# A helical minibinder against a Streptomyces toxin domain

An asparagine stood out on one helix of the target, a polar residue set among isoleucine, alanine and leucine side chains. The target was a polymorphic toxin type 44 domain-containing protein from Streptomyces, and a 68-residue minibinder laid two helices across this site and a neighbouring leucine-rich patch. All structures and binding effects described here were computed, not measured.

Target sequence: MDGNVAETWIFEEMKRSAKSDTVGQIRSLLDKPEWYEFGRNYGSDINAALTMWGVKVAPGQDWDHKPLLQERYDLQTLDDYYFKQPGTNREVFYDIYSDVHYGYVGRAAGFDADTLIKGASLGETLLTGDDDQGDQITMRVGMDLYDKYGDNLTEEQLRQGINDAMDRMEQAQRNGENVPQVGNRK

Starting binder: DEAYLRDLRDFLDFQGNSFRSNLELIRESVPDGEEAEKKIELAIYIFSIVFVLLFELFQEYARRRYGR

This is the structural model for those sequences.
């Protein structure tokens, strides 16, 4: 698949989600000092914030972009799931777009990185009985994009972030790790 | 020891009391025409994750306060 169309679409999704009423409500819940007194993240407001987040990112919900990508681009064969990075021979597995959205919007909502990673890991473990470390690289890139650029992220900055994620995954491959999400096709 | 158990009980009571409010958020996320089984599955999935995350935060709180 052509990575240009997926990048443009997920960029628009990221901007919309980060400006959503849901993110605004979670920010308000997390910006209260009482939770800080109970070991930093304990309290009724944190419970509500995590539940609202879960409602959005749970399987089949509004911010579960894997099935949305499959439907939008009619992904049928394994090769369809790999998206070609513009101007290169590199290609990346489609879940990178979902992971970057999760990380970016999660930071926009005010959750710390460890909470976001643990939540995703628990969710994957409950669904499949296993956990994939490749997704953590791409989620952290999404978090870094929000931390660096906030609401002013541009599509070019997103593309550079995706390129950086692929570079990190390729370095992990060179170190002998099993990271099948990035490859080369001519 | 007794203070720890009181805090643990307060945490568990807090989770139970919050569940009703959070259940309303979950119910609103599923169309009215959906089967009750799907609503229950979503609630169990979300509650399990949120409970584990909050229990880990409680454990960190207890470690700092009681050395546990």
């Amino acid at each position: 698949m052509d990575g240009n169309v997926a990048e443009t679409w997920i960029f628009e999704e990221m901007k919309r989600s980060a400006k959503s009423d849901t993110v605004g409500q979670i920010r308000s819940l997390l910006d209260k000092p009482e939770w800080y007194e109970f070991g930093r993240n304990y309290g009724s407001d944190i419970n509500a914030a995590l539940t609202m987040w879960g409602v959005k990112v749970a399987p089949g919900q509004d911010w579960d972009h894997k099935p949305l990508l499959q439907e939008r681009y009619d992904l049928q064969t394994l090769d369809d799931y790999y998206f070609k990075q513009p101007g290169t021979n590199r290609e990346v597995f489609y879940d990178i777009y979902s992971d970057v959205h999760y990380g970016y919007v999660g930071r926009a909502a005010g959750f710390d990185a460890d909470t976001l990673i643990k939540g995703a890991s628990l969710g994957e473990t409950l669904l499949t009985g296993d956990d994939d470390q490749g997704d953590q690289i791409t989620m952290r890139v999404g978090m870094d994009l929000y931390d660096k650029y906030g609401d002013n992220l541009t599509e070019e900055q997103l593309r550079q972030g995706i390129n950086d994620a692929m570079d990190r995954m390729e370095q992990a491959q060179r170190n002998g790790e099993n990271v099948p999400q990035v490859g080369n096709r001519k | 020891d007794e203070a720890y158990l009181r805090d643990l009980r307060d945490f568990l009571d807090f989770q139970g009391n919050s569940f009703r409010s959070n259940l309303e958020l979950i119910r609103e996320s599923v169309p009215d025409g959906e089967e009750a089984e799907k609503k229950i599955e979503l609630a169990i999935y979300i509650f399990s994750i949120v409970f584990v995350l909050l229990f880990e935060l409680f454990q960190e709180y207890a470690r700092r306060r009681y050395g546990r």

Each trial applied several swaps to the parent, meaning the best design at that point.

## The leucine-rich patch

Trial 1 changed binder Tyr45 to Arg and Ile49 to Glu. Tyr45 had rested against target Ala58, Pro59, Gly123, Leu126 and Leu127, and Ile49 against Leu122, Gly123 and Leu126. Predicted association was strongly disfavored relative to the parent. The variant could not be placed reliably, probably because charged groups shed water at a cost that this nonpolar patch could not repay.

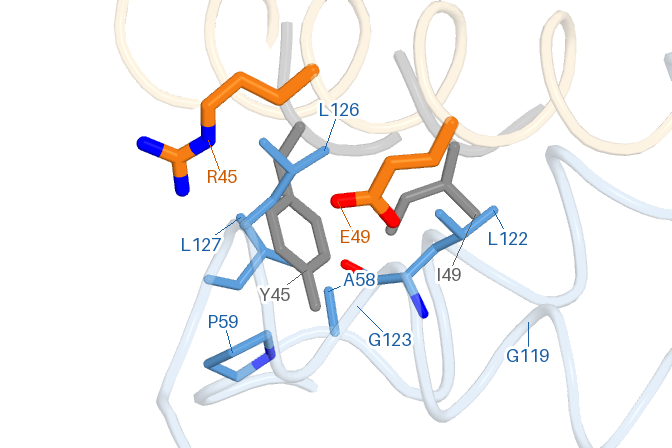
Tyr45 to Arg and Ile49 to Glu near target Pro59, Leu122 and Leu126, with old side chains gray, new ones orange and target residues blue. The close-ups each come from a single predicted structure, whose polar contacts are dashed; the description keeps to bonds found in a majority of the models.

## Along the target's Asn47 helix

Trial 2 changed binder Asp10, which had no stable contact, to Trp, and Ser29, which touched target Val55, to His. Much of the predicted affinity was lost. No dependable binding mode emerged, so any crowding by the larger rings remained conjecture.

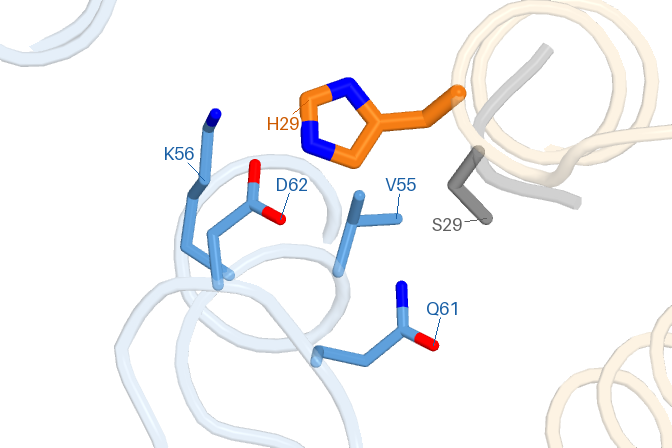
Ser29 to His, overlaid on the parent's pose, near target Val55, Lys56 and Gln61.

Trial 3 changed binder Asn22 to Arg, Ser29 to Ala and Glu37 to Ala. Asn22 had hydrogen-bonded to target Asn47 and Thr51, Ser29 had met Val55, and Glu37 had no regular partner. Modelled binding was far worse than the parent's. The binder's position became uncertain, perhaps because the long arginine could not reproduce the short amide's bonds.

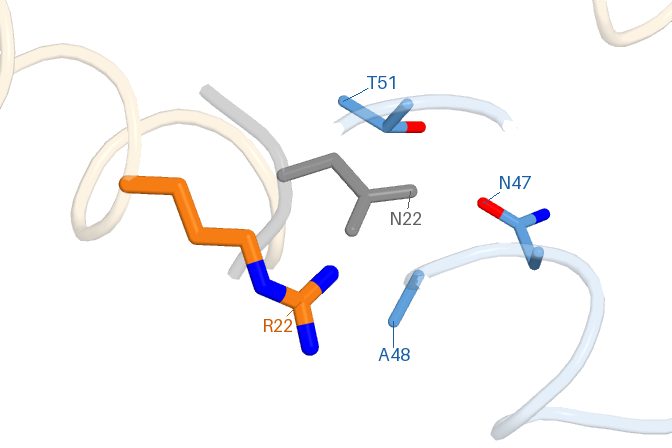
Arg in place of Asn22, overlaid on the parent's pose, beside target Asn47, Ala48 and Thr51.

Trial 4 changed binder Leu42 to Met, Ile46 to Met, Leu53 to Val and Glu56 to Tyr. Leu42 had touched target Gln61, and binder Ile46 had covered target Thr51, Gly54 and Val55. Leu53 had reached target Leu50, Lys118, Gly119 and Leu122, while Glu56 formed a salt bridge with Lys118. The model suggested that affinity was left far lower than before. No reliable complex resulted, plausibly because both the nonpolar fit and the charge pair were disturbed.

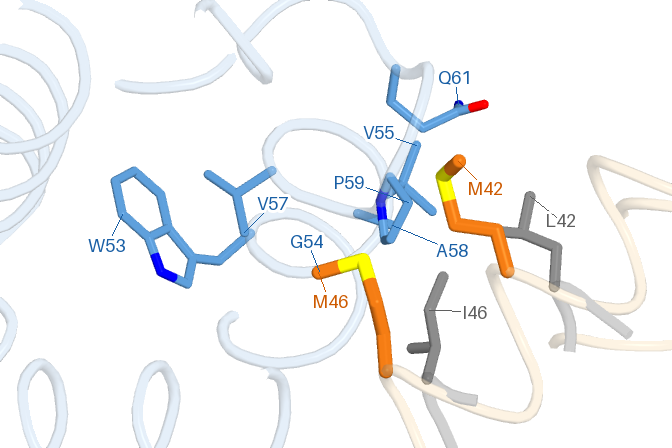
Binder Ile46 to Met and Leu42 to Met, overlaid on the parent's pose, near target Gly54, Val55 and Gln61.

Trial 5 changed binder Gln15 to Thr, Asn22 to Ser and Val50 to Leu. Gln15 had grazed target Asn47, Asn22 had bonded to Asn47 and Thr51, and Val50 had leaned on target Leu50. Computed association was heavily disfavored against the parent, and the binder found no clear placement. Serine may have been too short for the bonds, or leucine poorly shaped for the space.

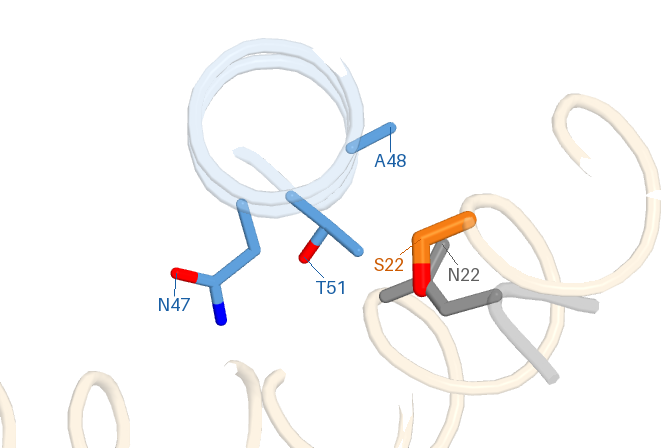
Asn22 to Ser beside target Asn47, Ala48 and Thr51.

Trial 6 changed binder Gln15 to His, Asn22 to Met, Leu25 to Glu and Ser29 to Ala. These first-helix residues had run along target Asn47, Thr51 and Val55, with Leu25 against Thr51. A large share of the expected affinity was lost. Contacts could not be assigned, but removing the amide at 22 and charging position 25 were plausible costs.

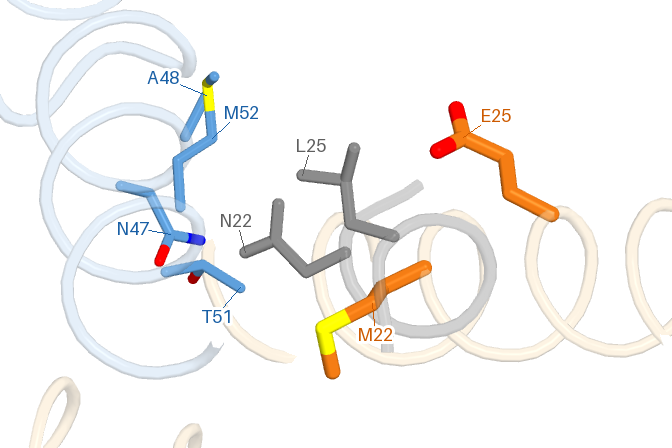
Asn22 to Met and Leu25 to Glu near target Asn47, Thr51 and Met52.

Trial 7 changed binder Phe11 to Gln, Ile26 to Leu, Leu53 to Gln and Leu54 to Lys. Phe11 had no lasting contact, and Ile26 had touched target Thr51 and Val55. Leu53 had spanned target Leu50 and the Lys118 helix, while Leu54 lay against target Ile46, Asn47 and Leu50. Predicted binding was much worse than the parent's. The complex was poorly defined, likely because polar groups replaced leucines facing largely nonpolar surface.

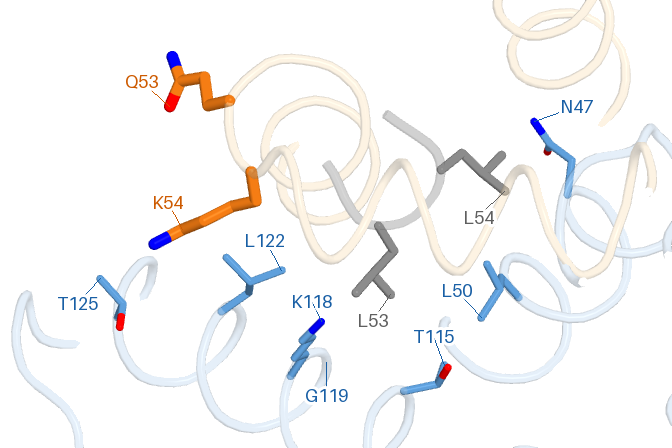
Leu53 to Gln and Leu54 to Lys, overlaid on the parent's pose, near target Asn47, Leu50, Lys118 and Leu122.

Trial 8 changed binder Glu2 to Ser, Ser18 to Tyr and Lys38 to Arg. Only Ser18 had reached the target, brushing Asn47. The model put affinity far higher than before, and this variant became the parent. Tyr18 lay against target Asn47 and hydrogen-bonded to Thr51, while binder Asn22 lost its contacts with both. Ser2 and Arg38 made no stable contact, so the tyrosine, offering both a broad ring and a hydroxyl, was the likeliest cause, although it was not tested alone.

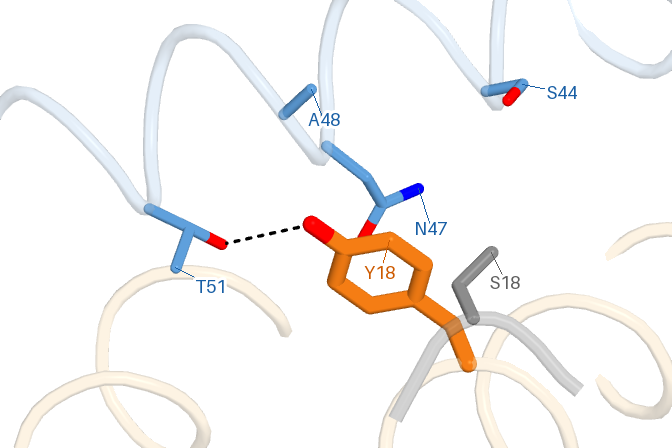
Ser18 to Tyr beside target Ser44, Asn47, Ala48 and Thr51.

## The second binder helix and target Leu50

Trial 9 changed binder Ile49 to Ser and Leu54 to Tyr. Ile49 had contacted target Leu122 and Leu126, and Leu54 had contacted target Ile46, Asn47 and Leu50. Modelled association was strongly disfavored relative to the new parent. No trustworthy placement remained, possibly because serine left the leucine patch uncovered while tyrosine crowded its site.

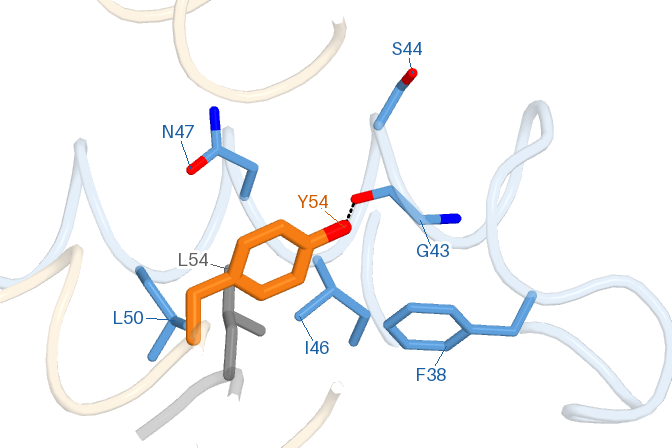
Leu54 to Tyr among target Phe38, Ile46, Asn47 and Leu50.

Trial 10 changed binder Leu53 to Thr, Leu54 to Phe and Tyr61 to Ala. Both leucines had met target Leu50, among other residues, and Tyr61 had rested on target Phe38. Predicted affinity fell sharply. The binding mode was unresolved, but smaller residues at 53 and 61 probably gave up packing that the ring at 54 did not replace.

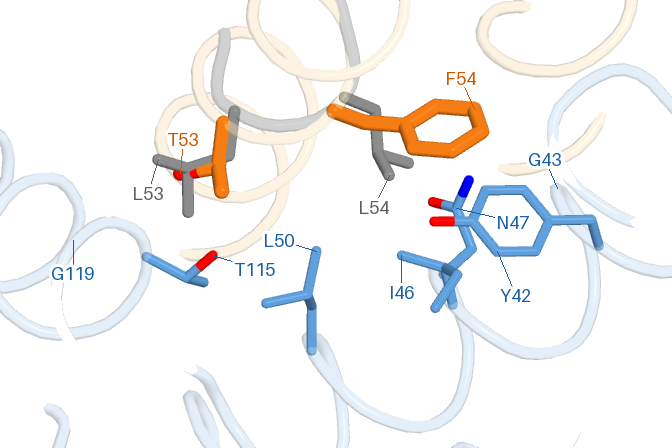
Leu54 to Phe and Leu53 to Thr near target Ile46, Asn47, Leu50 and Gly119.

Trial 11 changed binder Leu42 to Ser, Phe47 to Leu, Ile49 to Phe and Leu54 to Pro. On the target, these had respectively touched Gln61, skimmed Thr51, covered Leu122 and Leu126, and met Ile46, Asn47 and Leu50. Computed binding was far worse than the parent's, with no settled arrangement. Proline, which disrupts helical hydrogen bonding, was a natural suspect.

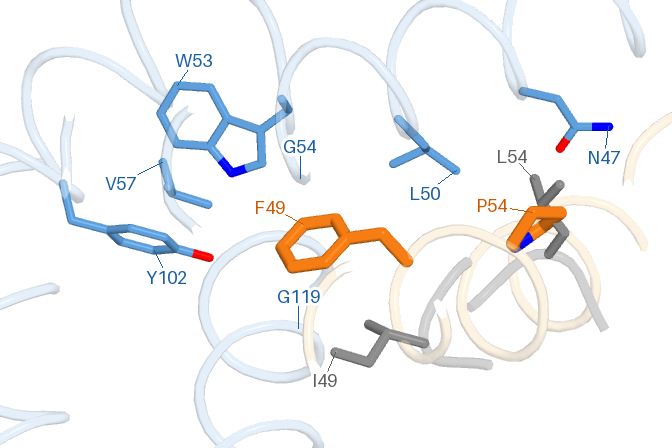
Ile49 to Phe and Leu54 to Pro near target Asn47, Leu50, Trp53 and Gly119.

Trial 12 changed binder Tyr18 to Phe and Leu54 to Trp. Tyr18 had engaged target Asn47 and Thr51, and Leu54 had sat against target Ile46, Asn47 and Leu50. The model suggested lower affinity than before. Phe18 touched Thr51 without a hydrogen bond, while Trp54 contacted target Phe38, Gly43, Ile46 and Asn47 and bonded to the Gly43 backbone. The missing hydroxyl or the lost contact with target Leu50 may have outweighed these additions.

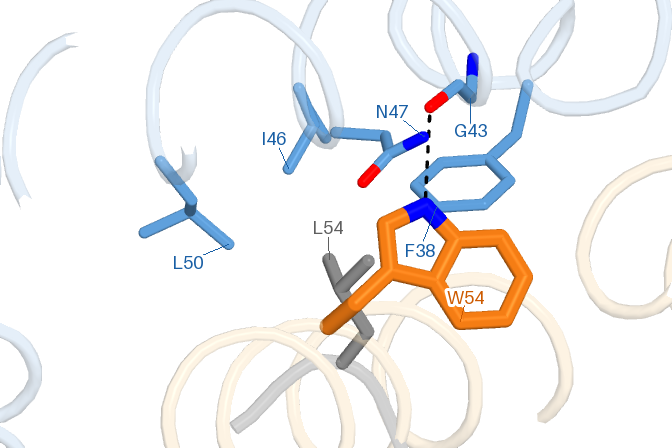
Leu54 to Trp among target Phe38, Gly43, Ile46, Asn47 and Leu50.

Trial 13 changed binder Val50 to Ile and Leu54 to Val. Both had touched target Leu50, and Leu54 also met target Ile46 and Asn47. Predicted association was favored over the parent, and both swaps were carried forward. Ile50 reached target Thr51 as well as Leu50, whereas Val54 touched target Phe38 instead of the former partners. Isoleucine may have filled spare room while keeping valine's branching near the backbone, which the leucine in trial 5 lacked.

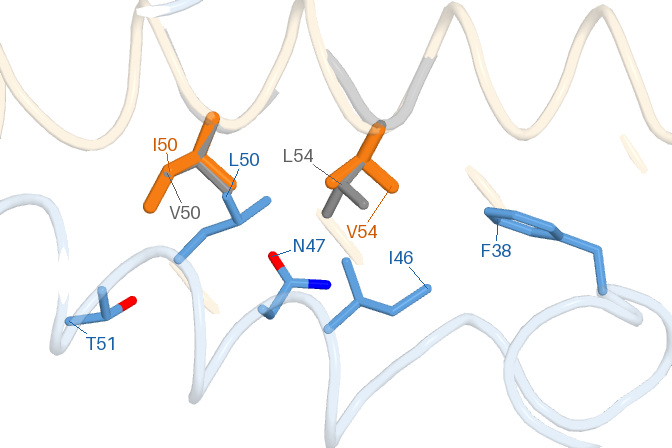
Leu54 to Val and Val50 to Ile near target Phe38, Leu50 and Thr51.

## The edge around target Phe38

Trial 14 changed binder Ser29 to Ala, Pro31 to Ser and Leu57 to Glu. In this parent only Leu57 had a stable partner, target Phe38. Predicted affinity was essentially neither gained nor lost, and the parent was retained. Ala29 and Ser31 made no lasting contact. Glu57 still touched Phe38 but lay near target Glu34 and Asp112, whose like charges may have offset any benefit.

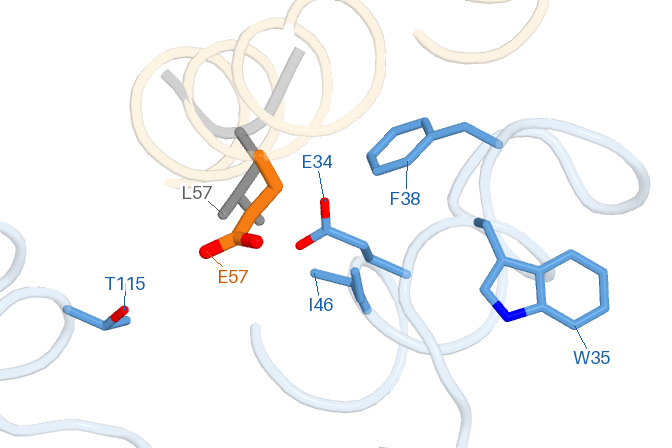
Leu57 to Glu near target Glu34, Trp35 and Phe38.

Trial 15 changed binder Ser29 to Ala, Val54 to Leu, Glu56 to Asp and Leu57 to Glu. Ser29 had no regular partner, Val54 and Leu57 had touched target Phe38, and Glu56 had lain against target Lys118 in a salt bridge. Modelled binding was better than the parent's, and all four swaps were kept. Leu54 regained target Ile46 and Leu50, Asp56 preserved the salt bridge, and Glu57 met target Asn41. Elsewhere, Tyr18 lost its bond to target Thr51, and Leu53 its contact with target Leu50. Because Ala29 and Glu57 had also appeared in the neutral trial 14, Leu54 or Asp56 seemed the likelier contributors, though neither was isolated.

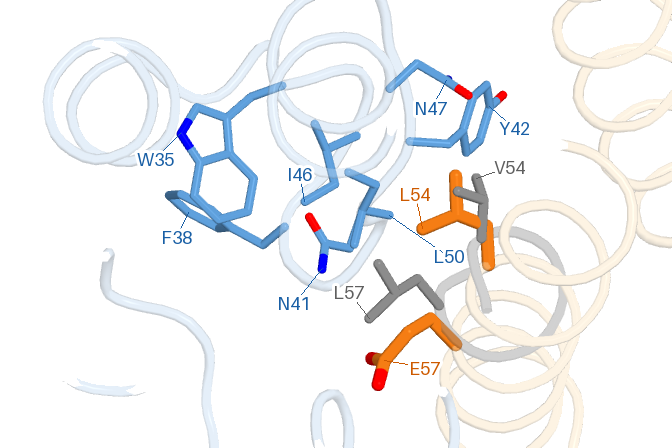
Val54 to Leu and Leu57 to Glu near target Phe38, Asn41, Ile46 and Leu50.

## The whole interface

The trial 15 variant was the best overall, with a confidently modelled interface and far better predicted binding than the start. It carried Ser2, Tyr18, Ala29, Arg38, Ile50, Asp56 and Glu57, with position 54 back at leucine.

Final binder: DSAYLRDLRDFLDFQGNYFRSNLELIREAVPDGEEAERKIELAIYIFSIIFVLLFDEFQEYARRRYGR

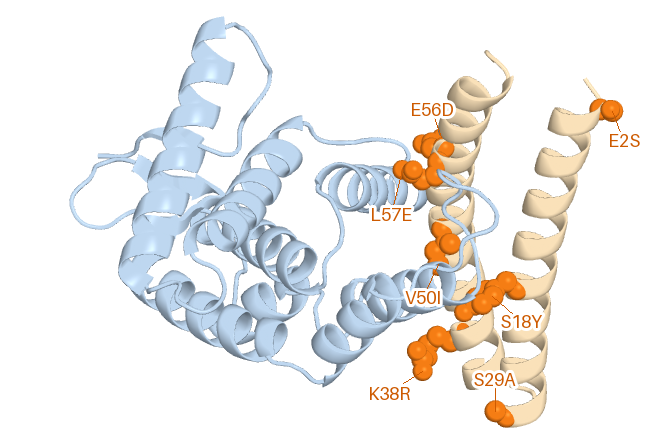
The final complex, with the target pale blue, the binder pale orange and side chains that differ from the start as orange spheres.

The predictions favored a nonpolar face on the binder's second helix. Tyr45, Ile49, Val52 and Leu53 covered the patch around target Leu122 and Leu126, while binder Ile46, Ile50 and Leu54 supplied medium-sized aliphatic side chains to the target's Asn47 helix. An acid at position 56, either Glu or Asp, paired with target Lys118.

On the first helix, they favored aromatic and hydrogen-bonding groups. In the final model, Tyr18 lay against target Asn47 and bonded to the Ala48 backbone, and Gln15 bonded to Asn47. Binder Phe11 and Phe14 met target Tyr42, and binder Asp7 paired with target Arg40.

The predictions disfavored variants with charge at binder position 45, polar residues at 49 or 53, or lysine, proline or an aromatic ring at 54. Since every swap came with others, these preferences described combinations more firmly than single residues.